Q: The target is the Defence against restriction A N-terminal domain-containing protein from Moraxellaceae: MKLSEITEKTSLVSDFVKRLAKTARQQVVVVDVLRVSRVSGASARPVHIALDGGQVVKLYIREAPESDQPDGLDIFRIDINSKTQPTTGDFDNSYKPSFNASVDEIAKLVSQGQKAFSARRARAQVTRTKRNRAPANKAQTLKSLLEEAAELDKVITVKTKEKQDLEAQLEKVKQQNAA

The starting design is a 66-residue minibinder: QLRRLKRSDRELRRRLRRIMRRFMRLYEEYIEDDDDGNDEEEAQIFAVFEKLRYVYRKFRRLIASR

Computed backbone of the complex, before any changes:
């Protein structure tokens, strides 16, 4: 498989994300598949995974056509919160027990770091009024993103109600047709 | 009607992914920055993160009921 063909639905990515979330006991907030770039002297497809505890796991995927892996892909570097981890795992997802054990090691590191990460987040919320130096461009971008997310929230709410109303109408029609 | 809802769901997923990607660029810069930085900026970053987590979970519930 070519690096440009990788999406969040690619089995290597989806299997990693699913196992990571399960073992770390966190929900996935973002899976972002970035453009191919050069990393450590190789062409790589970065995949960034944000968990609801706030931590980010980054996968770096390369082509491995010489391997017997189904897609010819290899995870050769993993970062947690921008700190590269030792490459200690087997990320060939054709043999799930070894793959799952390797992902579980990463999930353990995420869990071990969560207390410190949560403390940083809590401190930021408490002391946010102490400083007044935000660059206007970044603050404006963050405000725009919050507003856009709020708009999507409203759209999802309306569509949820539409779906519920349609399902209720379909149920009534099914009961009437039985008569 | 269900086909219209499915097309609309794909568009919502695309919009949500675009917002998430724009946010992740800023969030990753923040995570990489070891500087004891701007507390107001941190509060804004986490507010967006919390909203996106909420919206994403809501979206997942919407599509899972199909």
């Amino acid at each position: 498989m070519k690096l440009s063909e990788i999406t969040e639905k690619t089995s290597l990515v989806s299997d990693f994300v699913k196992r990571l979330a399960k073992t770390a006991r966190q929900q996935v907030v973002v899976v972002d598949v970035l453009r191919v770039s050069r990393v450590s002297g190789a062409s790589a497809r970065p995949v960034h995974i944000a968990l609801d505890g706030g931590q980010v796991v980054k996968l770096y995927i390369r082509e491995a056509p010489e391997s017997d892996q189904p897609d010819g892909l290899d995870i050769f570097r993993i970062d947690i919160n921008s700190k590269t981890q030792p490459t200690t795992g087997d990320f060939d997802n054709s043999y799930k027990p070894s793959f799952n054990a390797s992902v579980d090691e990463i999930a353990k590191l995420v869990s071990q770091g969560q207390k410190a990460f949560s403390a940083r987040r809590a401190r930021a919320q408490v002391t946010r009024t102490k400083r007044n130096r935000a660059p206007a461009n970044k603050a404006q971008t963050l405000k725009s993103l919050l507003e856009e997310a709020a708009e999507l929230d409203k759209v999802i709410t309306v569509k949820t109600k539409e779906k519920q109303d349609l399902e209720a109408q379909l149920e009534k029609v099914k009961q009437q047709n039985a008569a | 009607q269900l086909r219209r809802l499915k097309r609309s769901d794909r568009e919502l997923r695309r919009r949500l992914r675009r917002i998430m990607r724009r946010f992740m660029r800023l969030y990753e810069e923040y995570i990489e920055d070891d500087d004891d930085g701007n507390d107001e900026e941190e509060a804004q970053i986490f507010a967006v993160f919390e909203k996106l987590r909420y919206v994403y979970r809501k979206f997942r519930r919407l599509i899972a009921s199909r």

Where do they meet?

A: The binder's two helices lie against a helical stretch of the target from Lys138 to Leu166. They also reach target strands carrying Val30, Asp32 and Val56, and a helical patch with Arg120 and Arg121. All structures here, and all verdicts on binding, are computed rather than measured.

Q: The first candidate is Ile31Leu + Asp35Gly. Ile31, in the binder's first helix, touches target Val56 and Asn81, while loop residue Asp35 has no lasting partner. What is the predicted effect on binding?

A: It becomes stronger, making this the working design. Leu31 keeps both contacts and adds target Phe117, while Gly35 grazes Arg120. Leucine's different branching may suit this hydrophobic spot, though a more flexible loop could also contribute.

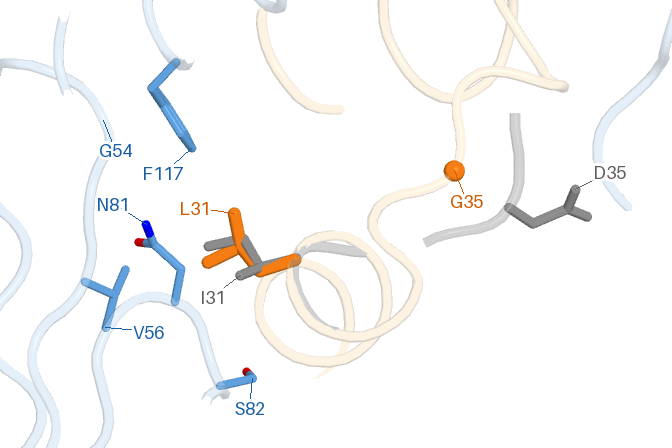
Ile31Leu + Asp35Gly near target Val56, Asn81 and Phe117, with old side chains gray, new ones orange and target residues blue. These views use one predicted model apiece and draw its polar contacts as dashes; a bond that most other predictions lack is treated as absent in the text.

Q: In the second helix, Gln44 touches target Ala139 and Leu142, hydrogen-bonding to the former's backbone, and Arg53 lies against Val29 and Asp52. Does Gln44Ile + Arg53Ile improve binding?

A: No, predicted binding stays about the same, so neither mutation is kept. Ile44 retains only Leu142, while Ile53 retains both partners. Added hydrophobicity seems to offer little when it reaches no new surface.

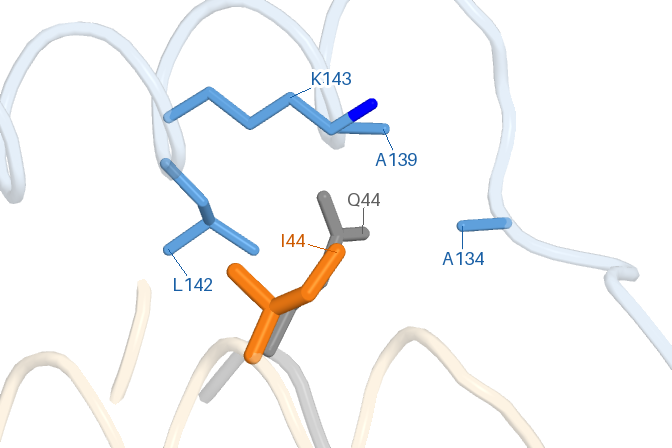
Gln44Ile beside target Ala139, Leu142 and Lys143.

Q: Along that helix, Phe49 touches target Gly54, Leu52 touches Ala149, and Leu62 rests on Ile156, Lys159 and Thr160. True or false: Phe49Asp + Leu52Asn + Leu62Gln binds about as well as the working design?

A: False; it is predicted to bind far worse, and in a different pose. Asp49 and Gln62 have no lasting partners, and Asn52 meets target Leu146. Making three hydrophobic side chains polar probably strips away packing that positions the helix.

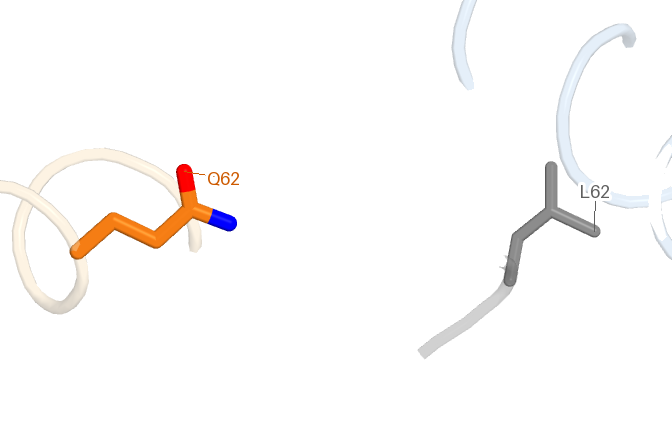
Leu62Gln, with the old binder overlaid on the new pose and no target residue near enough to draw.

Q: Also in the second helix, Asp39 grazes target Arg128, and Glu50 forms a salt bridge with Arg121. Is Asp39Ala + Glu50Asp stronger or weaker?

A: Stronger, by prediction, and it becomes the working design. Ala39 brushes target Ala124 and Thr127, and Asp50 keeps the bridge. Alanine favors helices, and a shorter acid may pair with less loss of freedom, but their contributions cannot be separated.

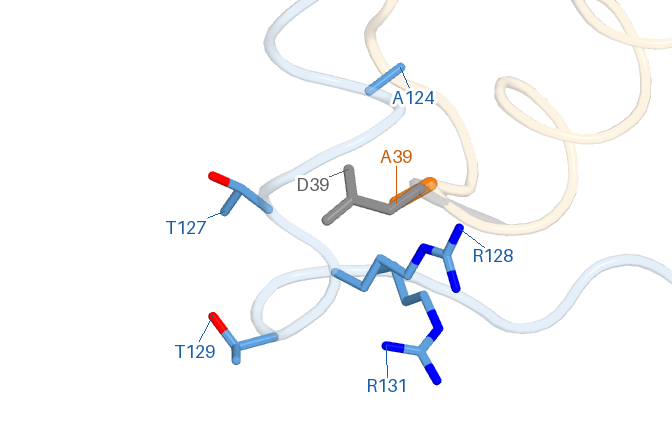
Asp39Ala near target Ala124, Thr127 and Arg128.

Q: Asp9, early in the first helix, pairs with target Lys159, and Ala39 makes only those light contacts. Is Asp9Ser + Ala39Arg worse than the working design?

A: No, it is predicted to be equivalent and is not adopted. Ser9 loses the salt bridge, and Arg39 sits near the like-charged target Arg123. Both look unfavorable, so these positions may be forgiving, or new binder contacts with target Lys163 and Leu166 may compensate.

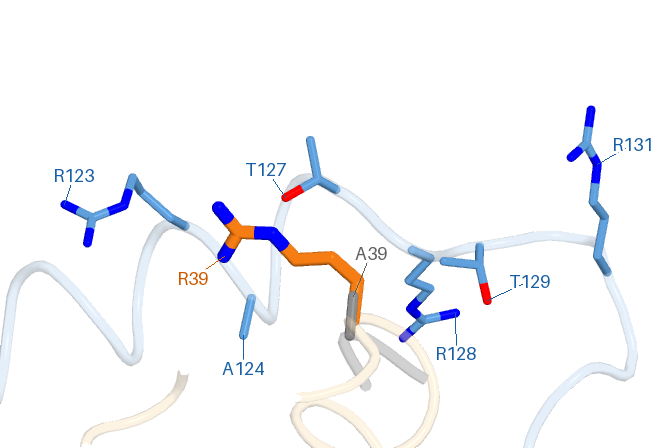
Ala39Arg near target Arg123, Ala124 and Thr127.

Q: Midway along the second helix, Phe46 lies against target Arg121 and Ala124, and Val48 against Leu142 and Leu146. Would you expect Phe46Glu + Val48Ile to help?

A: No, it should hinder binding greatly, so the working design stands. Ile48 adds target Leu145, but Glu46 hardly reaches Arg121. Losing the ring's broad packing is a plausible cause, even with an opposite charge in its place, though Ile48 could also crowd the interface.

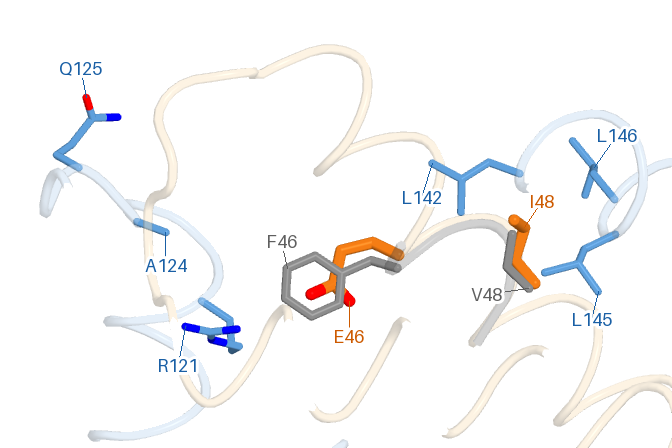
Phe46Glu + Val48Ile near target Arg121, Ala124, Leu142, Leu145 and Leu146.

Q: Ile19, in the first helix, touches target Glu148 and Leu152. Arg60, in the second, hydrogen-bonds to the backbone of Val28. What follows from Ile19Leu + Arg60Lys?

A: Predicted binding weakens, and the pair is dropped. Leu19 trades target Leu152 for Leu145 and Ala149, while Lys60 finds no stable partner. The shifted packing or lysine's shorter reach could be responsible.

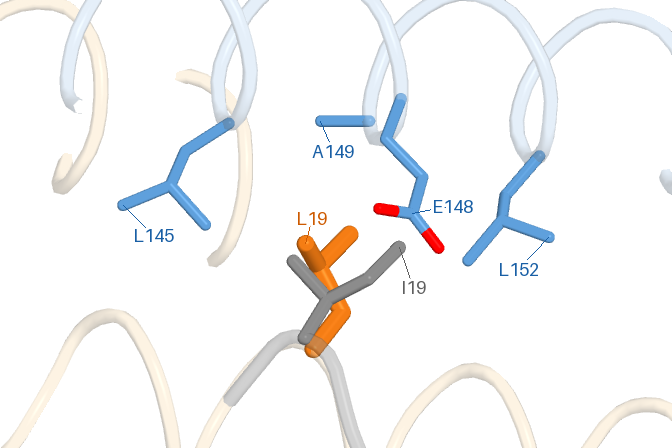
Ile19Leu among target Leu145, Glu148, Ala149 and Leu152.

Q: Facing the target's strands, binder Met20 touches Val30, and Met24 touches His48 and Val56. Phe46 still covers Arg121 and Ala124. Does Met20Gln + Met24Leu + Phe46Tyr bind better?

A: No, the prediction is far worse, so it is set aside. Gln20 keeps target Val30 and hydrogen-bonds to the backbone of Val29, but Leu24 touches only Val30, and Tyr46 loses Ala124. One new hydrogen bond apparently cannot offset the altered packing, though no single mutation can be blamed.

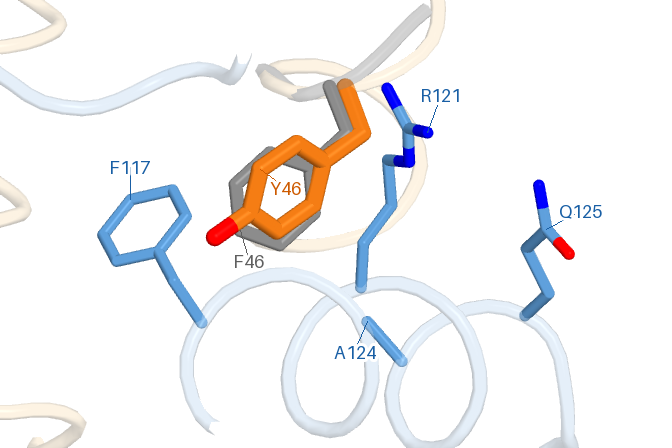
Phe46Tyr near target Phe117, Arg121 and Ala124.

Q: Met20 rests on target Val30, and Ser65, in the binder's tail, hydrogen-bonds to Lys163. Is it true that Met20Tyr + Ser65Asp roughly matches the working design?

A: True, the predictions are about equal, and the working design stays. Tyr20 keeps target Val30 and adds Asp32, while Asp65 has no lasting contact. Position 20 seems to have room for a ring, and the tail's hydrogen bond may matter little.

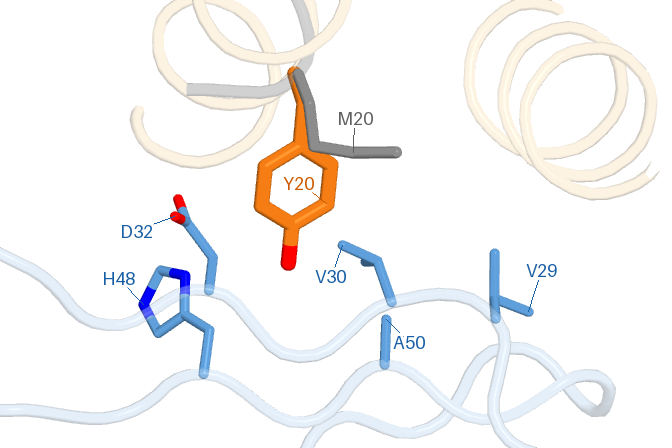
Met20Tyr near target Val29, Val30 and Asp32.

Q: Loop residue Asn38 skims target Arg131 to Arg133, Gln44 meets Ala139 and Leu142, and Tyr54, in the second helix, lies against Asp153. Stronger or weaker for Asn38Ser + Gln44Leu + Tyr54His?

A: Stronger in the model, and all three carry forward. Ser38 and His54 only graze the target, while Leu44 gives up the hydrogen bond but packs against target Ala139, Leu142 and Lys143. Leucine may fit better than the earlier isoleucine, which reached only Leu142, though its effect is not isolated.

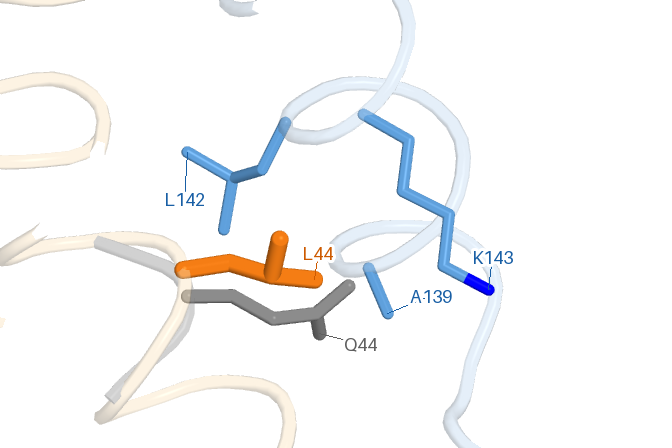
Gln44Leu beside target Ala139, Leu142 and Lys143.

Q: Leu44 now covers those three residues, and Ala47, a turn along, touches target Leu146. Does Leu44Gln + Ala47Ile bind worse?

A: Yes, it is predicted to, and it is not kept. Gln44 touches only target Leu142, and Ile47 gains no partner beyond Leu146. This fits a preference for leucine at 44, although extra bulk at 47 could also cost something.

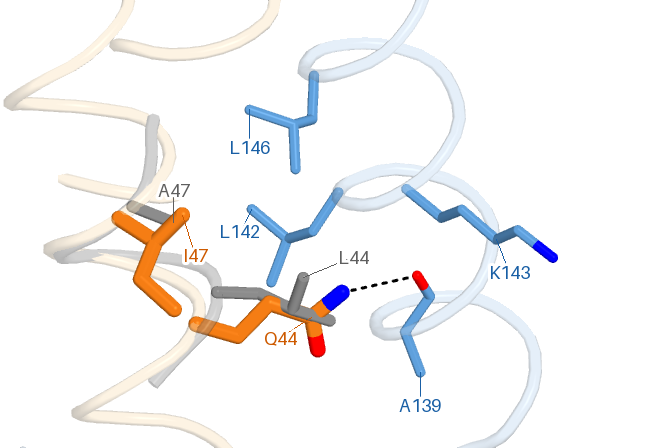
Leu44Gln + Ala47Ile near target Ala139, Leu142, Lys143 and Leu146.

Q: Glu32 ends the first helix against target Lys83, which loop residue Asp34 just brushes. Should Glu32Ala + Asp34Pro help?

A: No, modelled binding seems unaffected, so nothing changes. Ala32 makes only glancing contacts. Pro34 packs against target Arg120 and hydrogen-bonds to it through the backbone, while binder Tyr30 and Asp33 lose their backbone bonds to it. That looks like an even exchange.

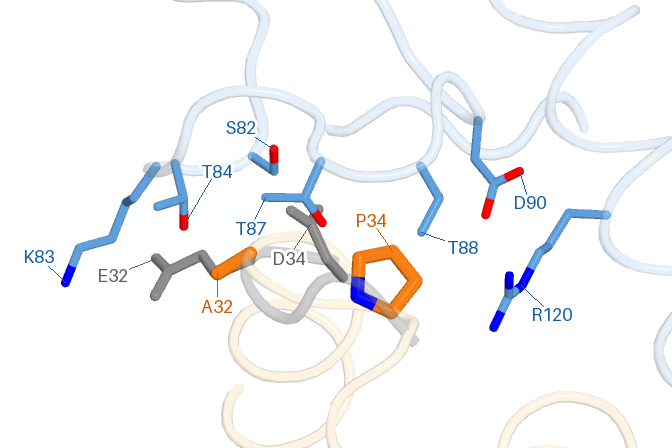
Glu32Ala + Asp34Pro near target Ser82, Lys83, Thr84 and Arg120.

Q: In the first helix, Arg17 pairs with target Glu8, and Arg21 pairs with Asp32 and hydrogen-bonds to the backbone of Val33. Phe59, in the second, touches Ile156. What does Arg17Tyr + Arg21Ile + Phe59Val do?

A: It makes predicted binding much weaker and is discarded. Tyr17 lies against target Asp32, Ile21 scarcely reaches it, and Val59 still touches Ile156. Both salt bridges vanish, suggesting this acidic patch favors positive partners, though shrinking residue 59 may contribute.

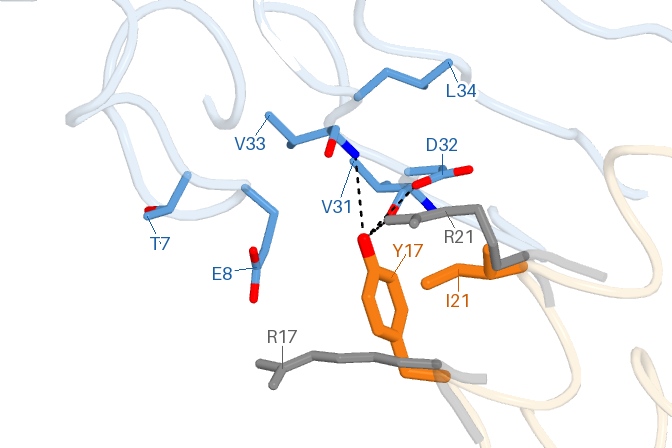
Arg17Tyr + Arg21Ile near target Glu8, Asp32 and Val33.

Q: Glu42, in the second helix, forms a salt bridge with target Arg120 and touches Ala124, while the terminal Arg66 grazes Lys163. Does Glu42Arg + Arg66Phe raise affinity?

A: No, predicted affinity falls sharply, and the working design remains. Phe66 gains target Leu166 and Glu167, but Arg42 loses the bridge and only skims Ala124 and Gln125. Reversing a charge beside an arginine-rich patch is the likelier cause.

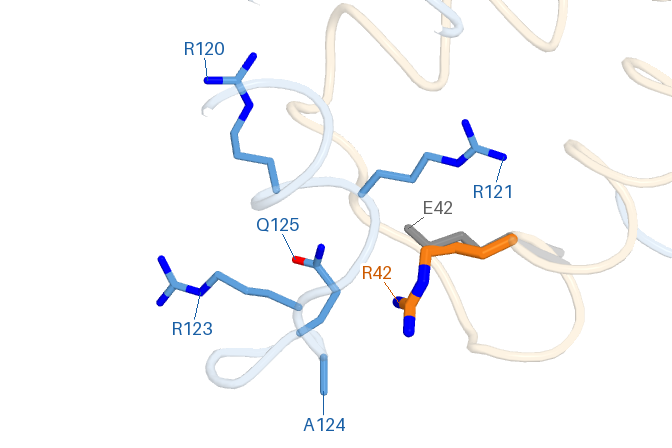
Glu42Arg near target Arg120, Arg121, Arg123 and Ala124.

Q: Tyr30, late in the first helix, packs against target Arg120 and hydrogen-bonds to it. Arg53 touches Gln27 and Val29 and now pairs with Asp52. True or false: Tyr30Leu + Arg53Met leaves binding about equal?

A: False; it is computed to be far worse and is dropped. Leu30 leaves target Arg120 for Lys138, and Met53 keeps Val29 and Asp52 without the salt bridge. Isoleucine was tolerated at 53 in an earlier design, which points tentatively to the loss of Tyr30.

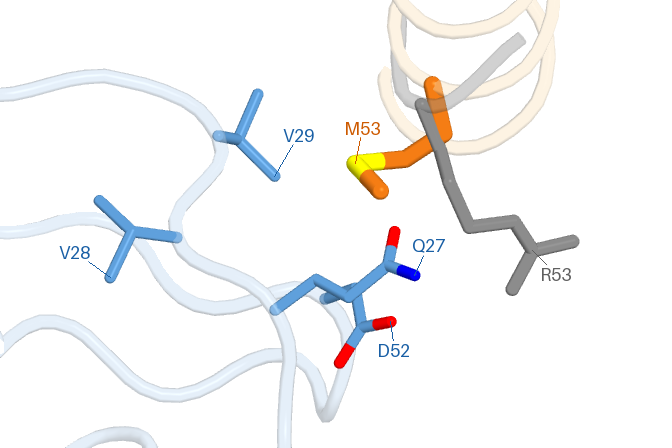
Arg53Met near target Gln27, Val29 and Asp52.

Q: Leu12, in the first helix, rests on target Val155 and Lys159, and Ile45, in the second, on Leu142. Is Leu12Tyr + Ile45Trp stronger or weaker?

A: Much weaker, the model predicts. Tyr12 adds target Leu152 and Trp45 keeps Leu142, so their contacts do not explain the drop. The large rings may disturb how the helices sit.

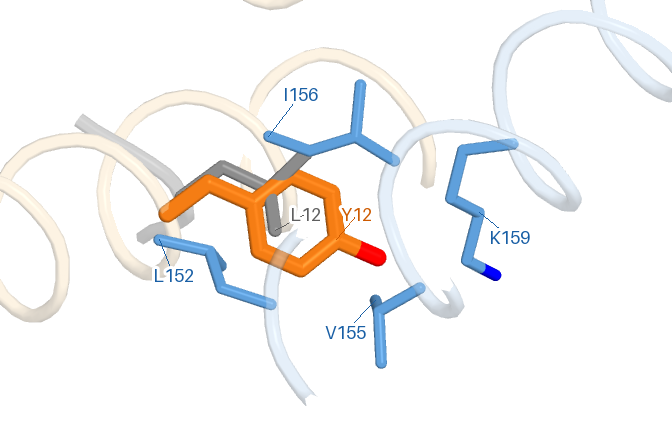
Leu12Tyr among target Leu152, Val155, Ile156 and Lys159.

Q: Which design comes out best overall?

A: The one carrying Ile31Leu + Asp35Gly + Asn38Ser + Asp39Ala + Gln44Leu + Glu50Asp + Tyr54His. It is predicted to bind far better than the start, with a confidently modelled interface.

Its sequence is: QLRRLKRSDRELRRRLRRIMRRFMRLYEEYLEDDGDGSAEEEALIFAVFDKLRHVYRKFRRLIASR

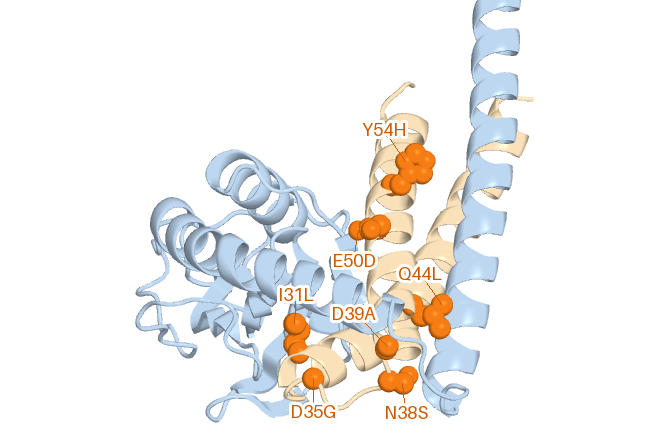
The final complex, with the target pale blue, the binder pale orange and side chains that differ from the start as orange spheres.

Q: What does this target want from a binder?

A: The predictions favor hydrophobic side chains of moderate size along the target's Leu142 to Ile156 stretch, supplied by binder Leu12, Ile19, Leu44, Ile45, Val48 and Leu62. Against the strands they favor binder Met24 and Phe49, with Leu31 nearby. The target's Arg120 and Arg121 appear to want both rings and acids, namely binder Tyr30, Phe46, Glu42 and Asp50, while target Glu8 and Asp32 suit binder Arg17 and Arg21.

Binder positions 9, 20, 32, 34, 39 and 65 look more tolerant. Since the mutations came in groups, each assignment is an inference, but the predictions argue against making the hydrophobic face polar, putting bulky rings at 12 and 45 together, or removing the charges that complement the target's.